Side-chain swaps in an antibody Fv against a ComF family protein

The target is a ComF family protein, or possibly one domain of it, with this sequence: MGTAAYARCYDPSGARYGIPTFPWKFAPDGYATRRQLRARGLRPGGQEVAAQLMRTSRRRRAGVSVAFLYRVDQAKPVRPMTSRKWGALALAMLARRTCPACGVVYDYCIPVSLGMCVLCADADRPRTF

The binder is an antibody Fv with a heavy chain (HC) and a light chain (LC), and it starts as: VH: QVQLQESGPGLVKPSETLSLTCTVSGFDIVYHAIHWVRQAPGKGLEWLGVIDFDGDADYNTPFTSRLTISVDTSKNQFSLKLSSVTAADTAVYYCARANGSPFDHWGQGTLVTVSS VL: EIVLTQSPDFQSVTPKEKVTITCRASQSIEDFLHWYQQKPDQSPKLLIKHASELQSGIPSRFSGSGSGTDFTLTINSLEAEDAATYYCQQTYDGPLTFGQGTKLEIK

Modelled complex:
């Protein structure tokens, strides 16, 4: 309750946590999380993490939750999908839809748990060999 | 230029709900949490709560059953609703922006009077 | 919750005097103490952050000191425009709290 919840998460020099650190909801002007940037069609754009937000959390191993902060003035627009990106996505989805055992292409992704299409998994059951 | 502007009805009857809006400009509400603070006439400042852009709010303990803070990012607006008001809720209501830790910008404030 | 107690509640001051206002916390809050000025019919304005850091645009006659539980706001050579109510605020732990205020008037 009165456990210095904000002060524990305030380290603007980074001397305590190795990176400038601010309490949740108290980020300095000019900084944003990836989620905040995404809400404005932006991405970090290759910049390094500039700071972090922190709050106490009983559900985390370290007792804290962290969200990384980036400089807004260095953020870049989310790029529209290019023809090359569409092609790469299509190839990735084709691979996911192709059974590695029989080579048949399905209109659904091959279940990761089976590693093969349902038909091959049924034929490959131990009793059938 | 960072600006915050509160607005509301001015007069609210006892037992009804007080509703206020904070409209912001000169900064993007997605990047900042907004705090609500009130001040009874001739009295000091009382922190009510805080909300970020995705609707995650924290409330001062006495208000948890009566207070709702919300955000509408499409209108650049934050809202406050306080239910079951009494004369003790008569105050000037402020919205404020935090920067690192302290509140670096405050709205002009709006007086809400609770009276029959 | 952390209680902040200011002294004095009220002070009548002659221009050019040095003015000292204190804020005492009910527990250590390190340097997580901020000072605001509120002129009549205006909203609060940030003066000092983290006990001693002067906010941009604030005249150098304002200064802050202290750490732990005892904090001081000092106005060196009071100006007429400094007539206002001054509040301390802690951001050490939730809920955020303010002192009760110190009103300065000009004689």
């Amino acid at each position: 309750m009165g456990t210095a919840a904000y002060a524990r998460c305030y380290d603007p020099s980074g001397a305590r946590y190795g990176i400038p650190t601010f309490p949740w909801k108290f980020a300095p002007d000019g900084y944003a999380t990836r989620r905040q940037l995404r809400a404005r069609g932006l991405r970090p754009g290759g910049q390094e993490v500039a700071a972090q937000l922190m709050r106490t959390s009983r559900r985390r191993r370290a007792g804290v939750s962290v969200a990384f902060l980036y400089r807004v003035d260095q953020a870049k627009p989310v790029r529209p999908m290019t023809s090359r990106k569409w092609g790469a996505l299509a190839l990735a989805m084709l691979a996911r839809r192709t059974c590695p055992a029989c080579g048949v292409v399905y209109d659904y992704c091959i279940p990761v748990s089976l590693g093969m299409c349902v038909l091959c998994a049924d034929a490959d059951r131990p009793r059938t060999f | 230029q960072v600006q915050l502007q509160e607005s509301g009805p001015g007069l609210v009857k006892p037992s009804e709900t007080l509703s206020l809006t904070c409209t912001v400009s000169g900064f993007d509400i997605v990047y900042h949490a907004i705090h609500w603070v009130r001040q009874a006439p001739g009295k000091g400042l009382e922190w009510l709560g805080v909300i970020d852009f995705d609707g995650d709010a924290d409330y001062n303990t006495p208000f948890t059953s009566r207070l709702t803070i919300s955000v509408d990012t499409s209108k650049n607006q934050f809202s406050l609703k306080l239910s079951s008001v009494t004369a003790a809720d008569t105050a000037v209501y402020y919205c404020a922006r935090a920067n690192g830790s302290p509140f670096d910008h405050w709205g002009q404030g709006t007086l809400v009077t609770v009276s029959s | 919750e952390i209680v902040l107690t200011q002294s004095p509640d009220f002070q009548s001051v002659t221009p050019k005097e040095k003015v000292t206002i204190t804020c005492r916390a009910s527990q250590s809050i390190e340097d997580f103490l901020h000072w605001y000025q509120q002129k009549p019919d205006q909203s609060p304005k940030l003066l000092i952050k983290h006990a001693s850091e002067l906010q941009s645009g604030i005249p150098s006659r304002f200064s802050g000191s202290g750490s732990g539980t005892d904090f001081t706001l000092t106005i060196n050579s009071l100006e007429a425009e400094d007539a206002a109510t001054y509040y301390c605020q802690q951001t050490y732990d939730g809920p955020l709290t303010f002192g009760q205020g110190t009103k300065l008037e000009i004689k």

The site takes in an N-terminal stretch around Y6, A7 and Y10, a loop running from K25 to D29, and a helix bearing R35, Q36, A39 and R40. Binder residues are marked HC or LC and numbered sequentially along each chain, while unmarked residues are the target's. Each mutant is made from the best design so far, called the reference, and is compared with it. All structures and binding outcomes here are computed, not measured.

(1) The swap HC F53E, in CDR-H2, has no expected effect on affinity. The phenylalanine lies against R35 and Q36 on the helix. Glutamate gives up R35 but stays against Q36 and hydrogen bonds to it. Elsewhere, HC H35 gains a hydrogen bond to the K25 backbone and HC D52 a salt bridge to K25. The polar gains may simply offset the lost aromatic packing, and the starting design remains the reference.

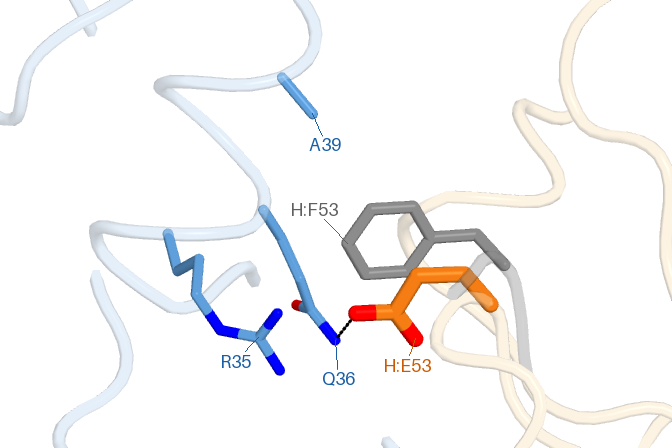
HC F53E beside R35, Q36 and A39, with the old side chain in gray, the new one in orange and target residues in blue. Throughout, dashed lines are the polar contacts of just the one model drawn; the text counts only contacts that most of the models share.

(2) After HC A98N, in CDR-H3, predicted binding improves greatly. Alanine offers only nonpolar contact with F26. Asparagine keeps that contact and adds a hydrogen bond to the K25 backbone, although the main-chain bond between HC G100 and F26 is lost. A short amide seems well suited to reaching the loop's backbone while staying beside the ring. This mutant becomes the reference.

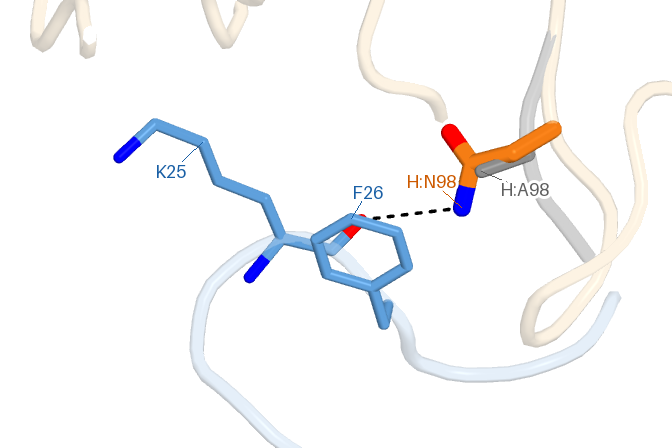
HC A98N with K25 and F26 of the target.

(3) With HC Y31V, in CDR-H1, the modelled interaction suffers badly. The tyrosine spans A32, Q36 and V72, whereas valine reaches only A32. The neighbouring HC V30 also loses its hold on A39 and R40. The large ring probably both covers this surface and keeps its own loop seated against the helix. Tyrosine is retained.

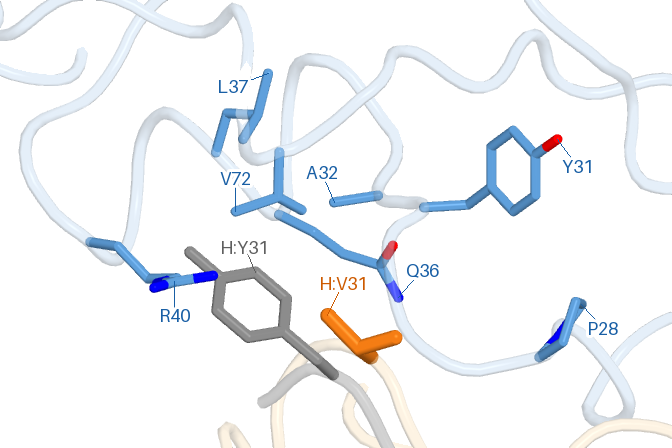
HC Y31V among target residues including A32, Q36, L37, R40 and V72.

(4) The predicted effect of HC V30S on affinity is strongly detrimental. In CDR-H1, the valine rests against Q36, A39 and R40 while its backbone hydrogen bonds to Q36. Serine preserves the bond but none of the packing, and a new contact between HC Y31 and R40 does not make up for it. This face of the helix appears to need nonpolar bulk that a small hydroxyl side chain cannot supply, and valine stays.

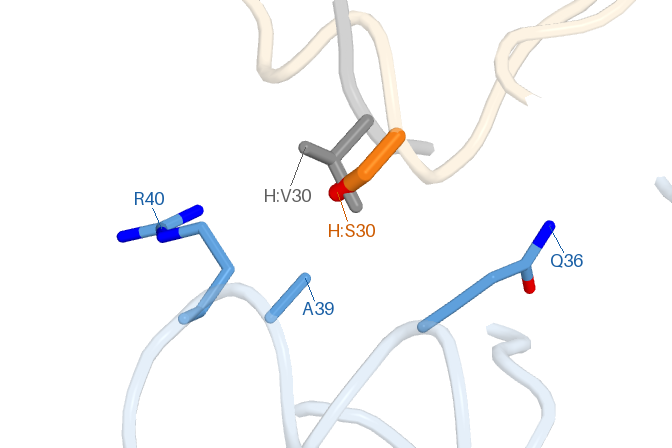
HC V30S facing Q36, A39 and R40.

(5) After LC Y92V, in CDR-L3, computed binding remains comparable. Both residues touch A7 and form a main-chain hydrogen bond with it, an interaction that should not require an aromatic ring. The hydrogen bond from HC H32 to D29 disappears at no evident cost. The reference is unchanged.

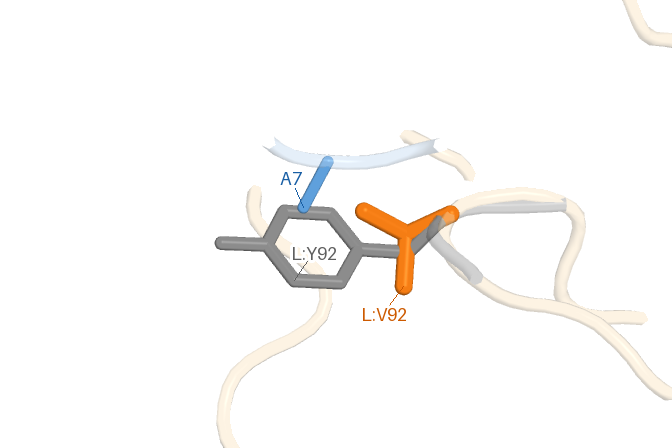
LC Y92V next to A7.

(6) The modelled interaction between the target and the HC F53L mutant is essentially unaffected. Leucine only grazes Q36, where phenylalanine lies against both R35 and Q36, and the backbone of HC D56 gains a hydrogen bond to K25. Since glutamate is tolerated here too, the ring's packing seems to contribute little or to be easily compensated. The swap is not carried forward.

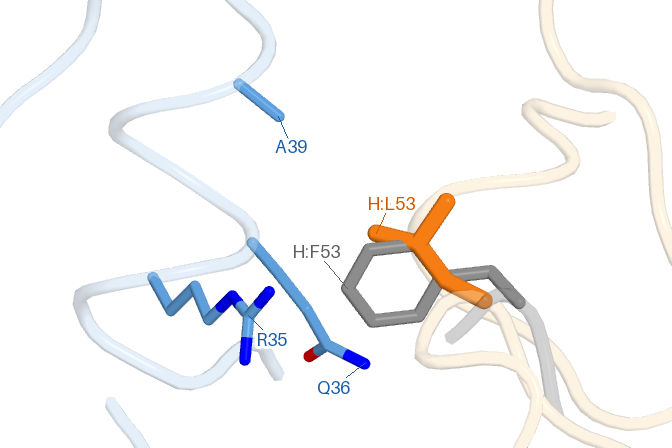
HC F53L with R35, Q36 and A39.

(7) The expected effect of HC D104E, in CDR-H3, is beneficial to affinity. Neither acid makes a lasting contact with the target, and the only change elsewhere is loss of the hydrogen bond between HC H32 and D29. The contacts do not explain the gain. The longer side chain might influence how the loop sits, but that is conjecture. This mutant, which also carries HC A98N, becomes the reference.

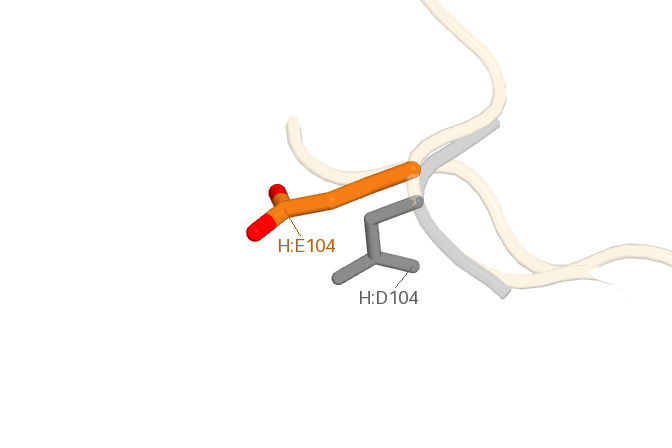
HC D104E, with no target residue near enough to be drawn.

(8) Predicted binding stays about the same after HC S101W, in CDR-H3. Serine just brushes Y10 and F26, while tryptophan lies against Y6, Y10, P23 and F26, a largely aromatic patch. The added contact brings no net benefit, perhaps because so large and rigid a ring is awkward to accommodate. The reference keeps its serine.

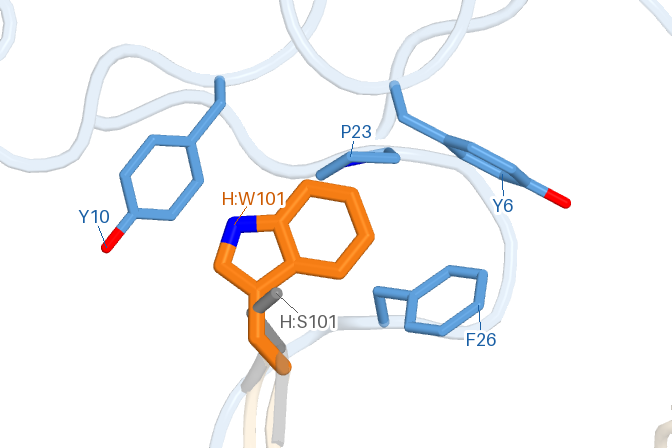
HC S101W amid Y6, Y10, P23 and F26.

(9) With HC I51Q, in CDR-H2, the computed interaction is little affected. Isoleucine and glutamine alike make only glancing contact with K25. Nearby, HC F53 picks up A39 and HC D52 loses its packing against K25. The position seems too peripheral for the change in polarity to matter, and the swap is set aside.

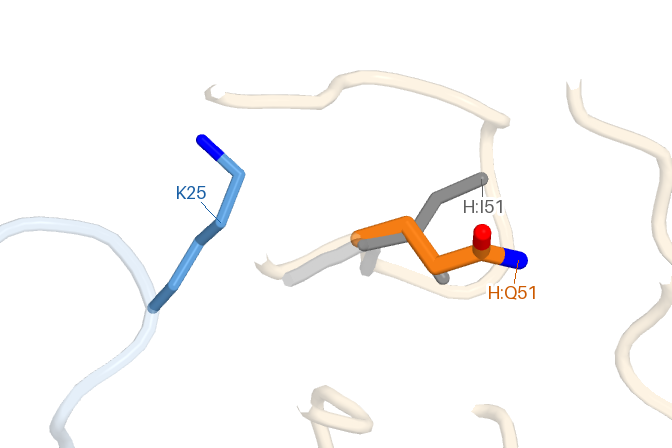
HC I51Q near K25.

(10) The swap HC S101L has a beneficial effect on predicted affinity. Where serine hardly reaches Y10 and F26, leucine settles against both and against P23. A hydrophobic side chain suits these ring surfaces, yet tryptophan touches more of them without gain. Fit therefore seems to matter more than size, with the smaller, more flexible leucine probably easier to seat. This mutant becomes the reference.

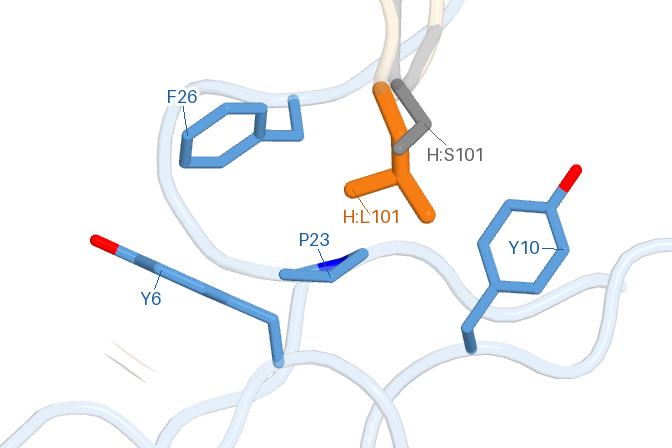
HC S101L amid Y6, Y10, P23 and F26.

(11) Modelled binding remains comparable after LC T91I, in CDR-L3. Threonine skims Y6 and A7, and isoleucine makes firmer contact with Y6. Nonpolar bulk in place of a hydroxyl is a reasonable match for a tyrosine ring, but the added contact is apparently too modest to count. Threonine stays.

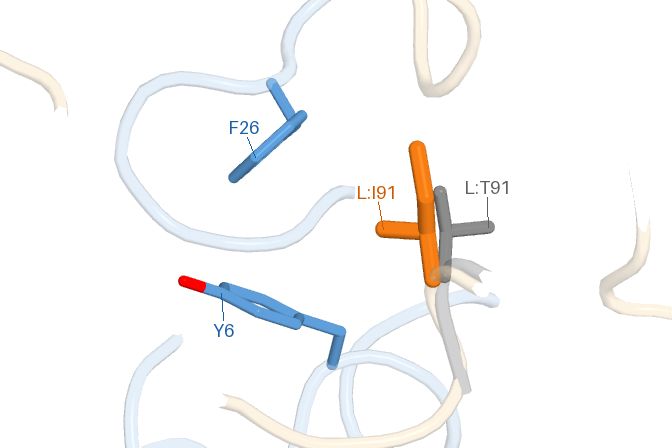
LC T91I with Y6 and F26.

(12) The interaction of the HC R97K mutant with the target is predicted to be about as strong as before. At this CDR-H3 position, arginine and lysine each form a salt bridge with D29, which suggests that either cation serves. Elsewhere, HC Y31 gains contact with L37 and HC D58 hydrogen bonds to Y6, while HC N98 loses its packing against F26. The reference keeps arginine.

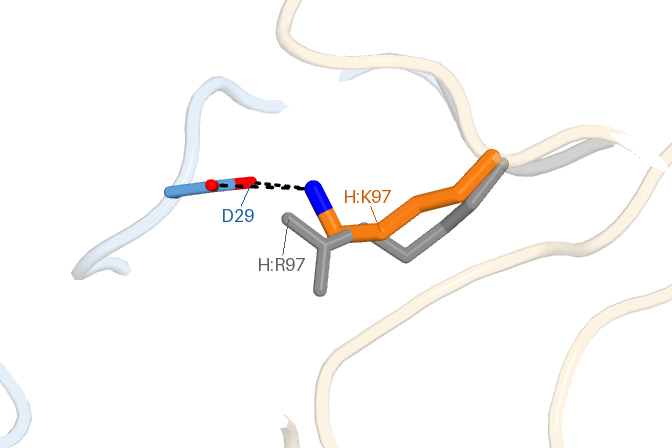
HC R97K opposite D29.

(13) No effect on affinity is expected from HC H32Y, in CDR-H1. The histidine in this reference leans on D29 without a hydrogen bond, and tyrosine does likewise, while HC Y31 gains contact with L37. Either ring seems to provide an adequate surface, and histidine is retained.

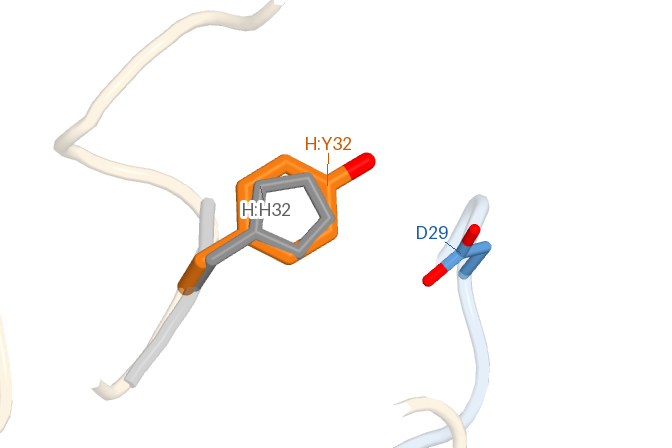
HC H32Y beside D29.

(14) After LC Y92R, predicted binding is much the same. Arginine reproduces the tyrosine's main-chain hydrogen bonds with Y6 and A7 and its contact with A7. Aromatic, branched and cationic residues all perform alike here, which points to recognition through the backbone. The reference stands.

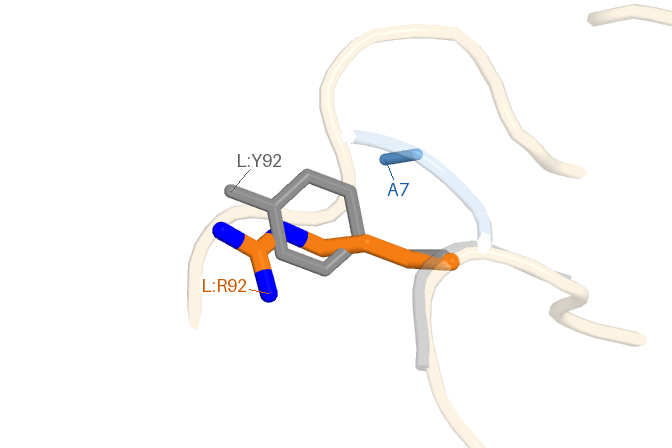
LC Y92R next to A7.

(15) With LC F32L, in CDR-L1, the modelled interaction is practically unaffected. Leucine covers A7 and Y10 as phenylalanine does. Hydrophobic contact appears sufficient, with no particular need for a second aromatic ring against Y10. The swap is not kept.

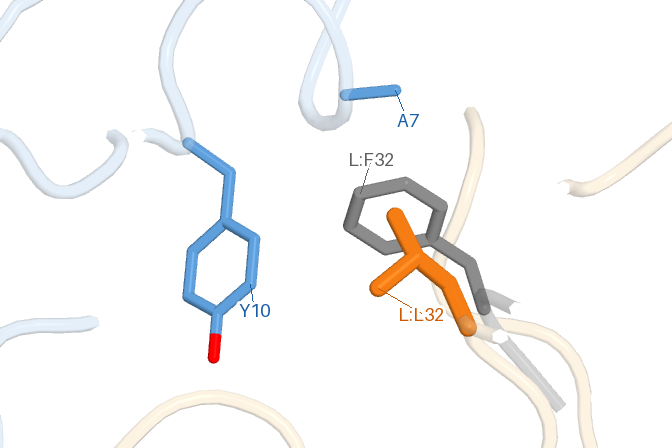
LC F32L with A7 and Y10.

(16) The swap HC D28S, in CDR-H1, has no appreciable effect on computed affinity. Aspartate lies against R40 and forms a salt bridge with it. Serine keeps the contact without the charge pairing, and HC Y31 also comes to touch R40. The bridge may be worth little, as is common where water competes for the charges, or the new contact may offset its loss. Aspartate stays.

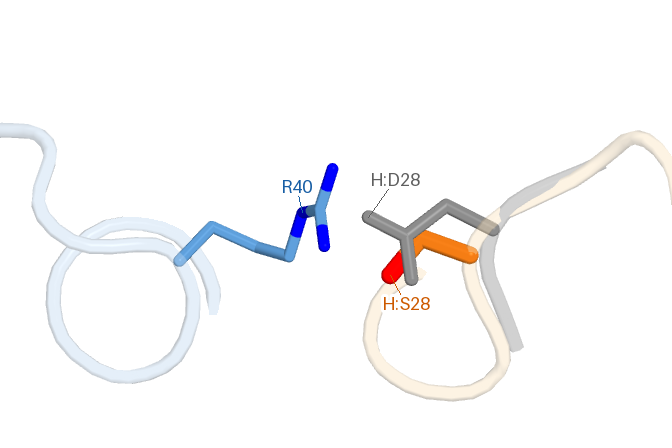
HC D28S beside R40.

The best design overall is mutant 10, which combines HC A98N, HC S101L and HC D104E. It is predicted to bind far better than the starting design, and its interface is modelled with confidence. Its sequence is: VH: QVQLQESGPGLVKPSETLSLTCTVSGFDIVYHAIHWVRQAPGKGLEWLGVIDFDGDADYNTPFTSRLTISVDTSKNQFSLKLSSVTAADTAVYYCARNNGLPFEHWGQGTLVTVSS VL: EIVLTQSPDFQSVTPKEKVTITCRASQSIEDFLHWYQQKPDQSPKLLIKHASELQSGIPSRFSGSGSGTDFTLTINSLEAEDAATYYCQQTYDGPLTFGQGTKLEIK

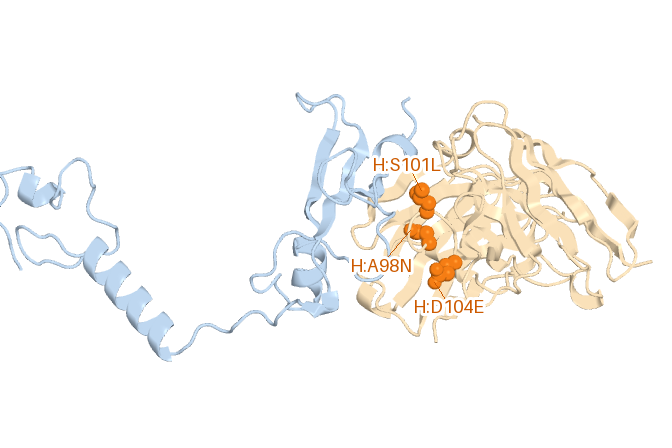
The whole final complex, with the target in pale blue, the binder in pale orange and the side chains that differ from the start as orange spheres.

Against this target, the predictions favor a binder that holds both the Q36 helix and the loop around K25 and F26. The helix calls for a nonpolar side chain such as valine at HC 30 and a large ring such as tyrosine at HC 31. The loop is best served by asparagine at HC 98, bonding to the K25 backbone, and by a medium-sized hydrophobe, leucine, at HC 101 against Y10, P23 and F26. Glutamate is preferred to aspartate at HC 104 for no clear reason, even though it lies near the like charge of D29 in the final model.

Around this core, HC D54, HC D56 and HC D58 form salt bridges with the basic group of R35, K25 and R55, though no swap tests their worth. Either arginine or lysine suits HC 97, either ring tried suits HC 32, and either hydrophobe tried suits LC 32. HC 28, HC 51, HC 53, LC 91 and LC 92 tolerate changes in chemistry. The predictions argue against a small polar residue at HC 30 or a short side chain at HC 31, and they give no reward for sheer bulk at HC 101.